# Side-chain swaps in a minibinder for glutamine amidotransferase

The target is glutamine amidotransferase from a Porticoccaceae bacterium.

Target sequence: MEKTVAIFLHMQDDQPGYISDYLLKNNISHKLVRLFNGDQIPDINEVCGLVFMGGTMSVNDGLDWLNEEIALIKEAVKRNIPILGHCLGGQLISVALGAKVISNPHEEIGWHYCSKETNEASKEWLKGVEDDFLMFHWHKETFDLPSGAKLLFSSDYCDNQAFIINHNILAMQCHVEMTESLVEDWAFSWRNHLKVNGKNIQSYEEIIDNLSEKIQALNKVANILYDTWVSKIYDH

Starting minibinder: MKYTKEEIVELQKEVGKLDYKSYKKAKVIVVDMQDKVAKENNPPYGQPLDEKGMKELAEYLSEEQADELYEKIIKVIEES

Predicted starting complex, target first:
């Protein structure tokens, strides 16, 4: 039976970014789902993986279509379907697994280094990644770790940057999925917000500086994380 | 004043129906207006072209800015 990866978007102007490029390059079927825009919940029997993207809303806003996504995540966990989350998507996974989403001590925006944890899960999922590696960030809230989760990496501004649970569920607070055009679009769209002074919020100029090189490095990390996650689709 | 604040906020629904290229044109118009209304240490935070962001922006618009914003976005809608 041919199954597909369902990618959930939460903003009209958002794009799936590098995860779509990755899936296409690897001949993995995928479709985009926008529940907020009236799309139907995918038939879980027809999916082989769920991907949840970012957004500006909070899991704590009480939005019915976010609650539908949380319910779908819970069902996917029961069925051992691989799940991947970026930013809000990572927070949705954490909430579905019984943890909380709270304000982060600092808003974190721009290119900030992450540091690997030393546990076996981090060794597996980040094999070939440097101990300190540059990631892209854009968030104000953070997730707690659900029971049984293994922390993969952290940054100076966010303790819980990524976790793995049940061998096939990856939740990230950061944005490993960025492309050059998405970073340019986000930095332009929010450029007034980037005028705030602070080490935790990069300026427009800092975000755009050497963007091609930073994106190439980011895509290498994305390939490593996505290779491992996709392998879980085919483990059975 | 040609347009109410509510009419300005409702533009995001019509813009949301546009193709991606036209949607981005409307987003640039909104972001440029956010720049014009930005004050020293109190920049607008709302996302361009969602209901919350449009409500926040609308609270800062002069009558002339409201008319300009509405008319520019309507032109994008009509040209799509």
């Amino acid at each position: 039976m041919e199954k597909t990866v369902a990618i959930f978007l939460h903003m009209q102007d958002d794009q799936p970014g590098y995860i779509s490029d990755y899936l296409l390059k690897n001949n993995i079927s995928h479709k985009l789902v926008r529940l907020f825009n009236g799309d139907q919940i995918p038939d879980i029997n027809e999916v082989c993986g769920l991907v949840f993207m970012g957004g500006t809303m909070s899991v704590n806003d009480g939005l019915d279509w976010l609650n539908e996504e949380i319910a779908l995540i819970k069902e996917a966990v029961k069925r051992n379907i691989p799940i991947l989350g970026h930013c809000l998507g990572g927070q949705l996974i954490s909430v579905a697994l019984g943890a909380k989403v709270i304000s982060n001590p600092h808003e974190e925006i721009g290119w900030h280094y992450c540091s690997k944890e030393t546990n076996e899960a981090s060794k597996e999922w980040l094999k070939g990644v440097e101990d300190d590696f540059l990631m892209f960030h854009w968030h104000k809230e953070t997730f707690d770790l659900p029971s049984g989760a293994k922390l993969l990496f952290s940054s100076d501004y966010c303790d819980n940057q990524a976790f793995i649970i049940n061998h096939n569920i990856l939740a990230m607070q950061c944005h490993v999925e960025m492309t050059e055009s998405l970073v340019e679009d986000w930095a332009f769209s929010w450029r007034n917000h980037l005028k705030v002074n602070g080490k935790n919020i990069q300026s427009y100029e800092e975000i755009i500086d050497n963007l091609s090189e930073k994106i190439q490095a980011l895509n290498k990390v994305a390939n490593i994380l996505y290779d491992t996650w996709v392998s879980k689709i085919y483990d059975h | 004043m040609k347009y109410t604040k509510e009419e300005i906020v409702e533009l995001q629904k019509e813009v949301g129906k546009l193709d991606y290229k036209s949607y981005k044109k409307a987003k640039v118009i909104v972001v440029d207006m956010q720049d014009k209304v930005a004050k020293e240490n109190n920049p607008p935070y709302g996302q361009p072209l969602d209901e919350k962001g449009m409500k926040e922006l609308a609270e800062y618009l002069s009558e002339e800015q409201a008319d300009e914003l509405y008319e520019k976005i309507i032109k994008v809608i009509e040209e799509s």

All structures and effects described here are computed, not measured in an experiment.

## Trial 1: Gly16Glu/Asp32Glu

With Gly16Glu in helix 1 and Asp32Glu in helix 2, the design is expected to be a weaker binder, so the start remains the parent sequence, the base for further swaps. Gly16 originally grazes target Gln12, while Asp32 forms a salt bridge with target Arg191. Glutamate keeps aspartate's charge but reaches farther, which may spoil that pairing. The variant has no reliable pose in which to check this.

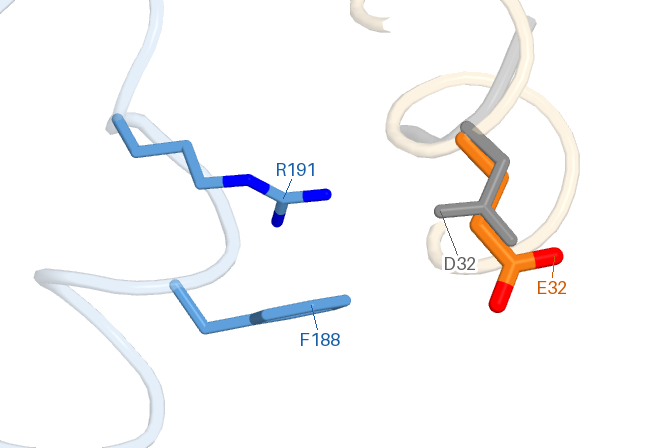
Asp32Glu, with the old side chain in gray, the new one in orange, and target Phe188 and Arg191 in blue. The close-ups each come from a single predicted structure, whose polar contacts are dashed; the discussion ignores those that don't recur across predictions.

## Trial 2: Tyr23Trp/Asp32Leu

Tyr23Trp/Asp32Leu, both in helix 2, is expected to give a weaker binder. In the parent sequence, Tyr23 rests against target Gln12 and Asp13. The new contacts are uncertain, but tryptophan may be too bulky there, and leucine cannot replace Asp32's charge pairing with target Arg191.

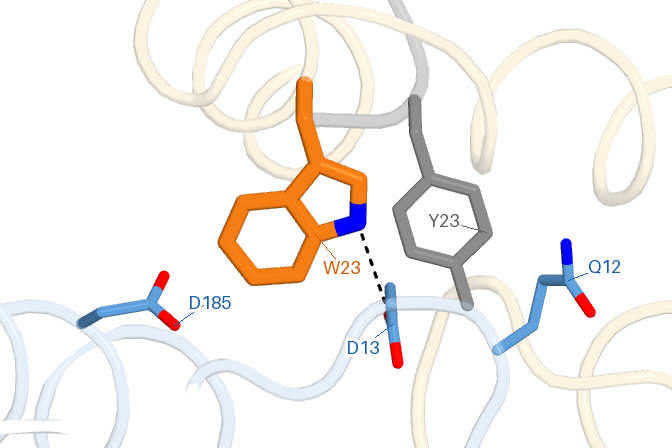
Tyr23Trp beside target Gln12, Asp13 and Asp185.

## Trial 3: Gly16His/Asp35Ile

Combining Gly16His with Asp35Ile yields what is expected to be a weaker binder. Asp35, on helix 2, makes a salt bridge to target Arg191 and a hydrogen bond to target Asn192, and an isoleucine side chain can make neither. Histidine also adds bulk near target Gln12, though the variant cannot be placed with confidence.

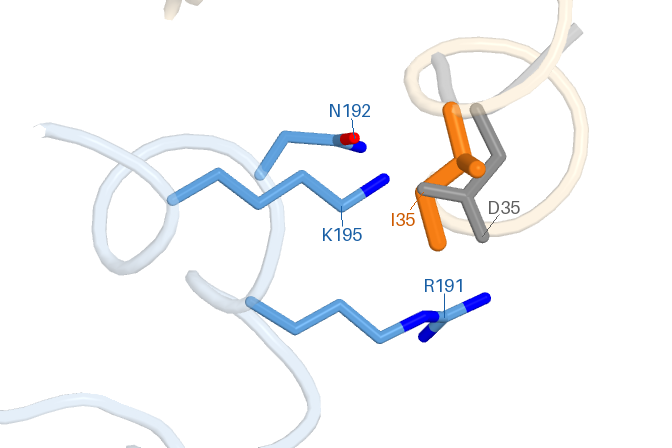
Asp35Ile overlaid on the parent's pose, with target Arg191, Asn192 and Lys195.

## Trial 4: Val31Thr/Gln34Met

The helix 2 variant Val31Thr/Gln34Met is expected to be a weaker binder. Val31 nestles against target Phe188, Ser189 and Arg191, whereas Gln34 only brushes target Ser189 and Asn192. Threonine is about valine's size, but its hydroxyl may be a poor neighbor for an aromatic ring. With no dependable pose, an effect of methionine remains possible too.

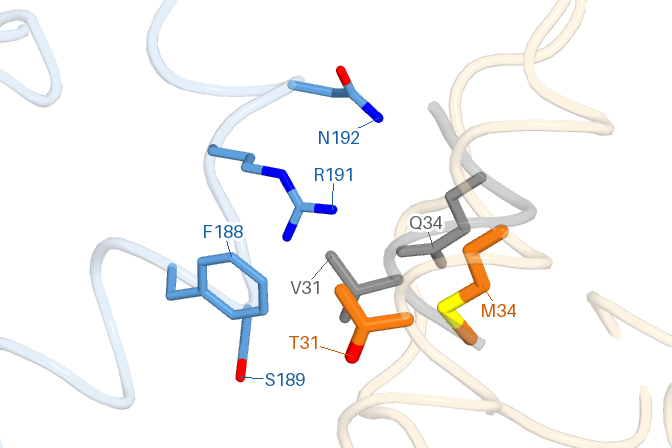
Val31Thr/Gln34Met with target Phe188, Ser189, Arg191 and Asn192.

## Trial 5: Asn41Ser/Tyr45Phe

The loop swaps Asn41Ser/Tyr45Phe leave predicted binding about the same, and the parent sequence is retained. Neither original residue has a lasting contact with the target, which may explain the indifference. Where their replacements sit is unresolved.

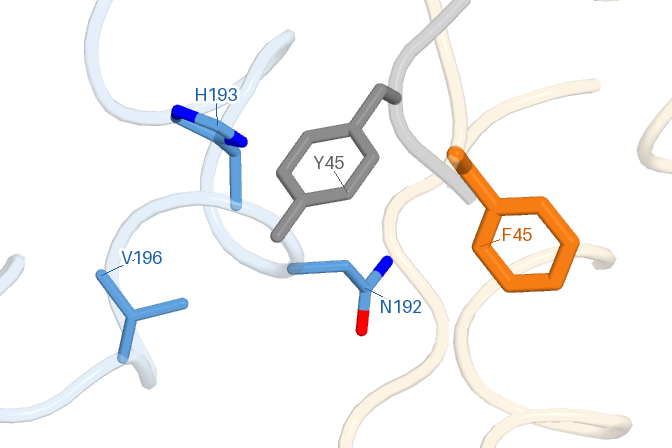
Tyr45Phe near target Asn192, His193 and Val196.

## Trial 6: Val28Glu/Asp35Glu

Val28Glu/Asp35Glu puts two glutamates on helix 2, and a weaker binder is expected. Val28 leans on target Phe188, a nonpolar partner unlikely to welcome a charge. Lengthening Asp35 could also upset its bonds to target Arg191 and Asn192. Both are inferences, as the variant's placement is uncertain.

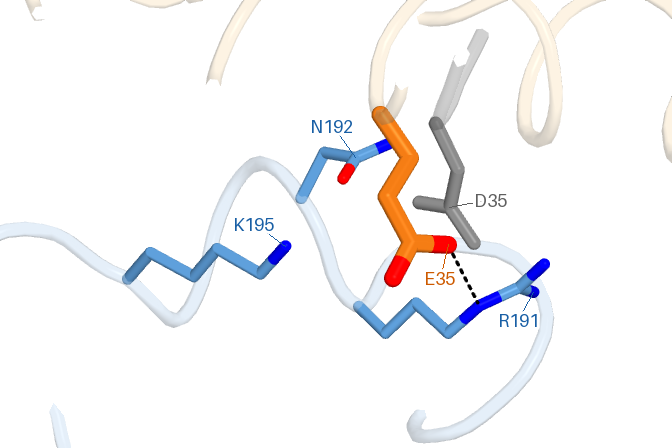
Asp35Glu alongside target Arg191, Asn192 and Lys195.

## Trial 7: Lys27Ile/Gln47His

With Lys27Ile in helix 2 and Gln47His in the following loop, the design is expected to be a much stronger binder. It becomes the parent sequence.

Lys27 forms salt bridges with target Asp13 and Asp185 and a hydrogen bond with target Ser189. Ile27 gives these up to lie against target Phe188 and Ser189. His47 keeps glutamine's packing with target Thr56 and Trp190, adds target Met11 and Asp13, and moves its hydrogen bond from Thr56 to Asp13. Elsewhere, binder Tyr20 gains contact with target Gln12 and a hydrogen bond to target Asp185, and binder Gln34 bonds to target Asn192. The added packing and bonds plausibly outweigh the lost salt bridges, but neither swap can be credited alone.

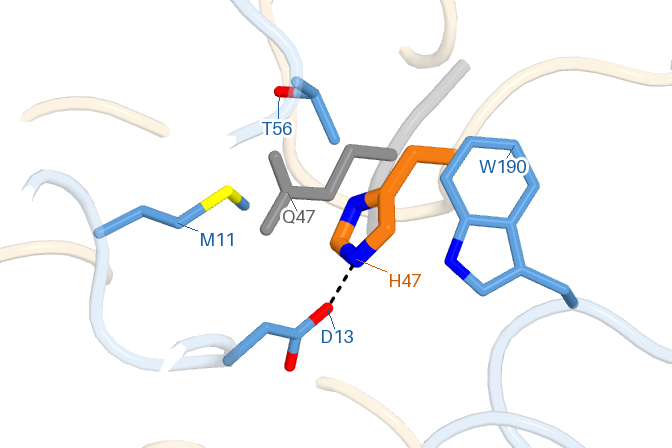
Gln47His among target Met11, Asp13, Thr56 and Trp190.

## Trial 8: Tyr20Lys/Lys39Pro

Tyr20Lys/Lys39Pro, at opposite ends of helix 2, is expected to make a much weaker binder. Tyr20 lies against target Gln12 and Gln15 while bonding to Asp185, but Lys20 finds no steady partner. Binder Leu18 loses its backbone bond to target Gln12, Tyr23 its packing with Gln12, and His47 its packing with target Asp13. A new salt bridge from binder Asp35 to target Lys195 apparently cannot compensate. Position 39 has no stable contact either way, though proline could disturb the helix.

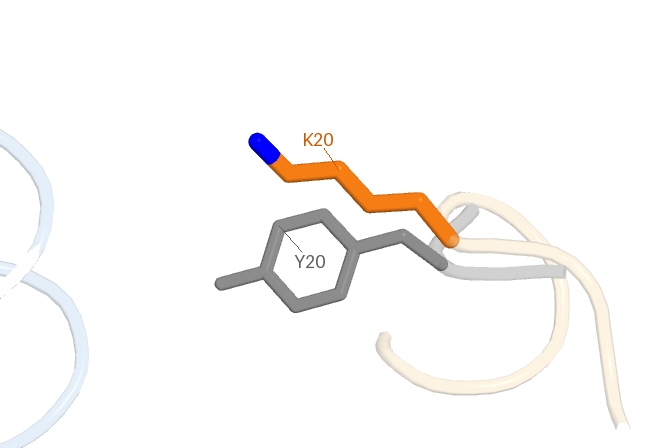
Tyr20Lys, with the old binder overlaid on the new pose and no target residue near enough to draw.

## Trial 9: Tyr20Met/Tyr23Asn

After Tyr20Met/Tyr23Asn, the expectation is a far weaker binder. The two tyrosines cover target Gln12, Asp13 and Gln15, with Tyr20 hydrogen bonding to target Asp185 and Tyr23 to Asp13. No trustworthy pose emerges, but flexible methionine and small asparagine are unlikely to reproduce two broad rings with polar tips.

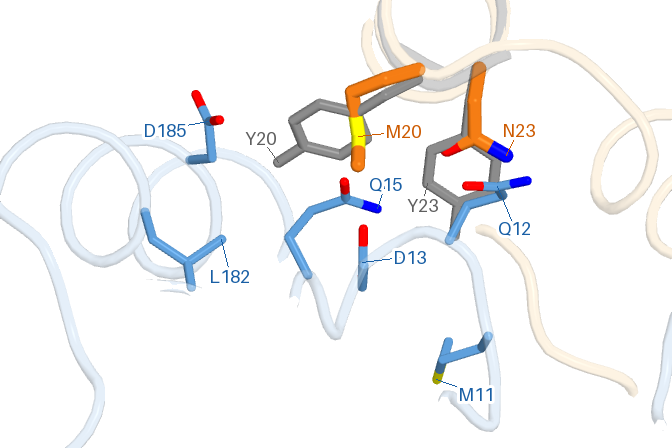
Tyr20Met/Tyr23Asn overlaid on the parent's pose, with target Gln12, Asp13, Gln15 and Asp185.

## Trial 10: Gly16Gln/Pro48Ile

The Gly16Gln/Pro48Ile variant is expected to be a much weaker binder. In the parent sequence, Gly16's backbone hydrogen bonds to target Gln12, and loop residue Pro48 touches target Ser189. Losing proline's rigidity may loosen the loop carrying binder His47, although the new contacts are unknown and either swap could be responsible.

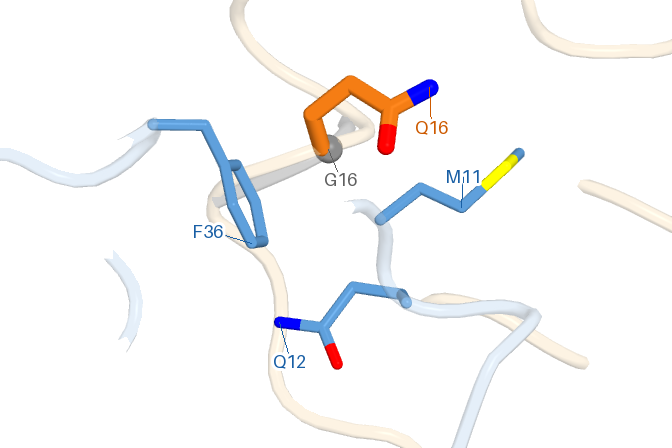
Gly16Gln superimposed on the parent's pose, with target Met11, Gln12 and Phe36.

## Trial 11: Asp35Leu/Tyr45Val

Asp35Leu/Tyr45Val is expected to produce a far weaker binder. Leucine lacks the carboxylate that Asp35 offers target Arg191 and Asn192. Tyr45 now rests on target His193 and Val196, with a backbone hydrogen bond to His193, and valine may be too short to cover that surface. The variant's own pose is unclear.

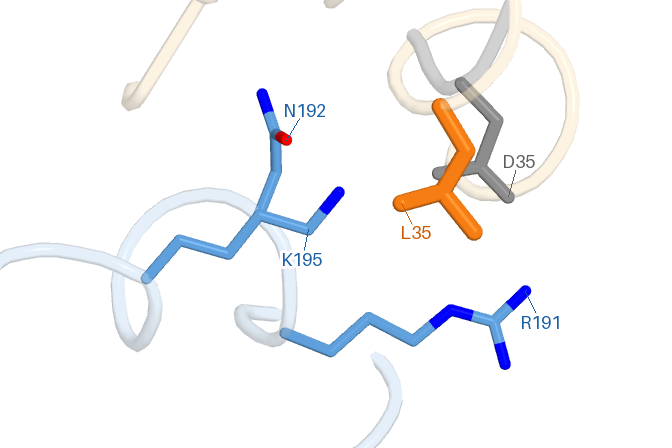
Asp35Leu with target Arg191, Asn192 and Lys195.

## Trial 12: Tyr20Ile/Asp50Leu

Pairing Tyr20Ile with the loop swap Asp50Leu is expected to leave a much weaker binder. Tyr20 hydrogen bonds to target Asp185, and Asp50 to target Thr56. Neither replacement can be positioned reliably, but hydrocarbon side chains cannot make these bonds, which probably contributes.

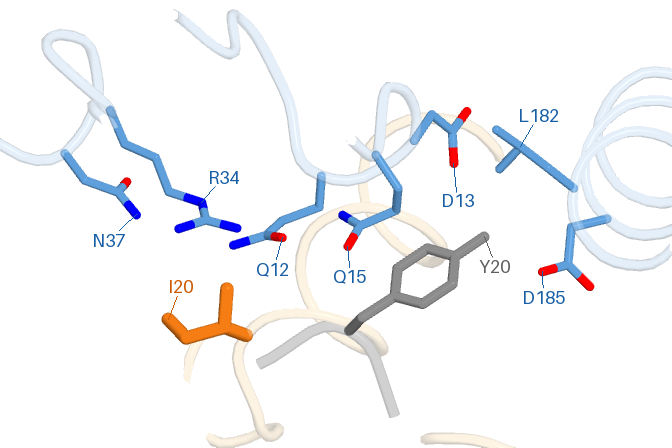
Tyr20Ile overlaid on the parent's pose, with target residues including Gln12, Gln15 and Asp185.

## Trial 13: Tyr20His/Lys24Arg

With Tyr20His/Lys24Arg on helix 2, a much weaker binder is expected. Arg24 preserves lysine's salt bridge to target Asp185, packs against that residue and adds a hydrogen bond to target Ser189. His20, however, only skims target Asp13 and Gln15 and loses tyrosine's bond to Asp185. Binder Leu18, Tyr23 and His47 also lose interactions with target Gln12 or Asp13, so the contacts point toward position 20 as the problem.

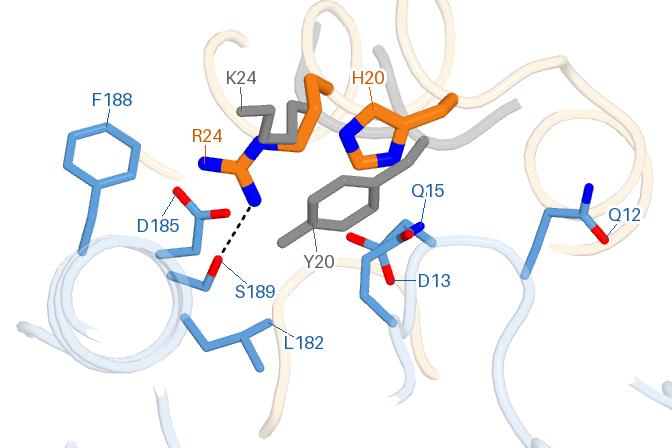
Tyr20His/Lys24Arg with target Gln12, Asp13, Gln15, Asp185 and Ser189.

## Trial 14: Tyr20Ser/Tyr23Asn

Tyr20Ser/Tyr23Asn is expected to be a far weaker binder than the parent sequence. Where the tyrosines pack and hydrogen bond, Ser20 hardly reaches target Gln12 and Asn23 only grazes target Asp13. Binder Gly16 loses its backbone bond to Gln12, Ile27 its packing with target Phe188, and His47 its packing with Asp13. Polarity without the rings' size seems insufficient.

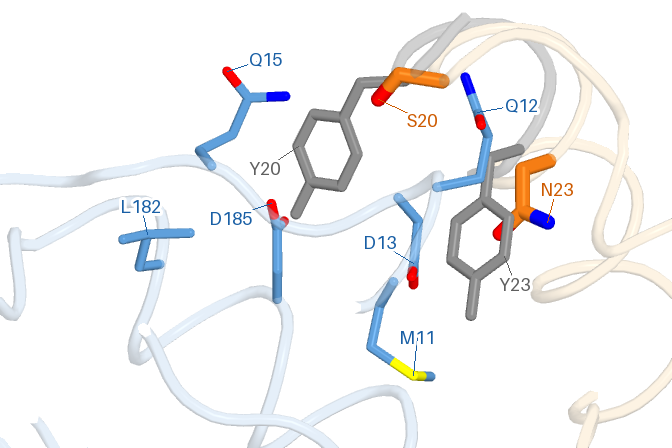
Tyr20Ser/Tyr23Asn beside target Gln12, Asp13, Gln15 and Asp185.

## Trial 15: Lys24Arg/Asp50Ser

Lys24Arg/Asp50Ser is expected to give a stronger binder, and both swaps enter the parent sequence. Lys24 pairs only with target Asp185. Arg24 forms salt bridges to both Asp13 and Asp185 of the target, lies against Asp185, and hydrogen bonds to its backbone and to target Ser189. Arginine's broad guanidinium group is well suited to serving several partners at once.

That gain plausibly outweighs the losses: Ser50 drops aspartate's hydrogen bond to target Thr56, and binder Gly16 and Tyr23 lose theirs to target Gln12 and Asp13. Arginine's presence here also strengthens the case against His20 in trial 13.

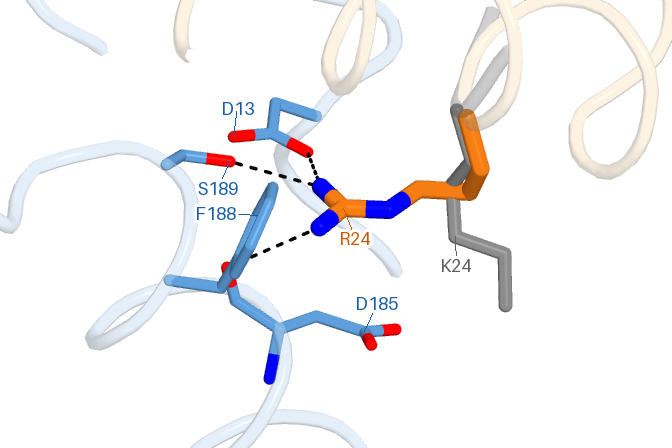
Lys24Arg among target Asp13, Asp185, Phe188 and Ser189.

## Trial 16: Gly16Gln/Tyr45Gln

With Gly16Gln/Tyr45Gln, a stronger binder is expected, and this variant takes over as the parent sequence. Gly16 only brushes target Gln12 and Asn37. Gln16 reaches target Met11 and Phe36, hydrogen bonds to Gln12's backbone, and uses its own backbone to bond to Asn37. Gln45 gives up tyrosine's contact with target Val196 but stays against target His193, adding hydrogen bonds through both backbone and side chain.

Either swap may help. Gly16Gln also appears in trial 10, which casts suspicion on Pro48Ile there, although the parent sequences differ.

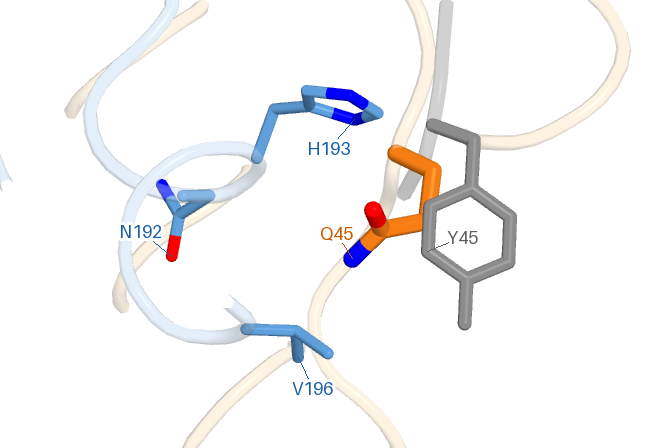
Tyr45Gln next to target Asn192, His193 and Val196.

## Trial 17: Asp19Ala/Tyr20Gln

The Asp19Ala/Tyr20Gln design is expected to be a much weaker binder. Asp19, in the loop before helix 2, makes only glancing contact with target Gln12. The likelier cost is losing Tyr20's ring against target Gln12 and Gln15 and its reach to Asp185, though no reliable pose confirms this.

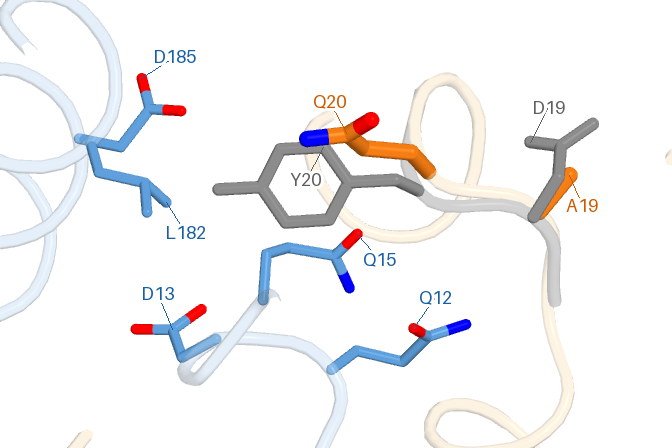
Asp19Ala/Tyr20Gln overlaid on the parent's pose, with target Gln12, Asp13, Gln15 and Asp185.

## Trial 18: Arg24Tyr/Asp32Asn

Arg24Tyr/Asp32Asn is expected to result in a far weaker binder. Tyr24 sits against target Asp185 and Phe188 but lacks arginine's salt bridges and hydrogen bonds. Neutral Asn32 scarcely meets target Arg191, aspartate's former partner. Binder Tyr20 gains packing with Asp185, apparently too little to offset losing charge pairing at both sites.

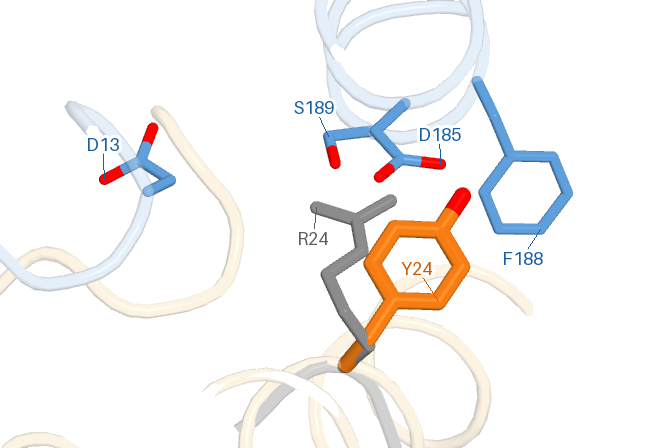
Arg24Tyr with target Asp13, Asp185, Phe188 and Ser189.

## The final design: Gly16Gln/Lys24Arg/Lys27Ile/Tyr45Gln/Gln47His/Asp50Ser

The best design is that of trial 16, which also carries the swaps from trials 7 and 15. It has a confidently predicted interface and is expected to be a much stronger binder than the start.

Final sequence: MKYTKEEIVELQKEVQKLDYKSYRKAIVIVVDMQDKVAKENNPPQGHPLSEKGMKELAEYLSEEQADELYEKIIKVIEES

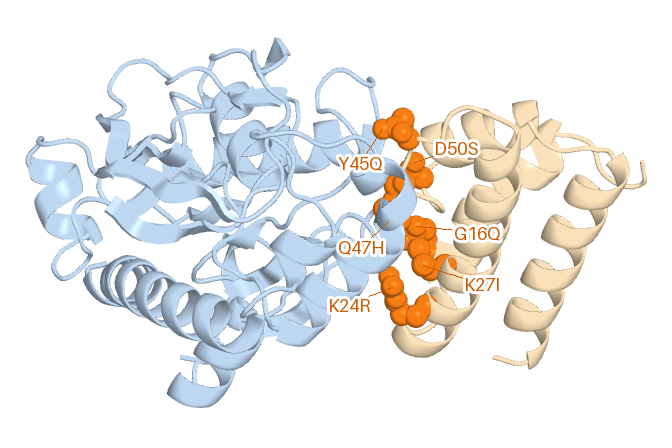
The whole final complex, with the target in pale blue, the binder in pale orange, and side chains that differ from the start as orange spheres.

## What this target wants from a binder

The predictions favor a helix 2 whose chemistry changes along its length. It begins with Tyr20 and Tyr23, which cover the target loop around Gln12 and hydrogen bond to target Asp185 and Asp13, while positively charged Arg24 spans those same acids. In the middle, nonpolar Ile27, Val28 and Val31 gather around target Phe188. Farther along, short, acidic Asp32 and Asp35 pair with target Arg191.

On one flank, the favored design has Gln16 against target Met11 and Phe36, and Leu18's backbone bonded to target Gln12. On the other, the binder loop supplies side chains that both pack and hydrogen bond: Gln45 at target His193, and His47 among target Met11, Asp13, Thr56 and Trp190. Binder Pro43 and Pro48 rest on target Asn192 and Ser189.

The clearest thing to avoid is replacing binder Tyr20, since every variant without it is predicted to bind much more weakly. The predictions also disfavor polar residues at binder positions 28 and 31, lengthening or neutralizing Asp32 and Asp35, and giving up Tyr23, Arg24 or Pro48. Because all swaps come in pairs, each single-position preference remains an inference.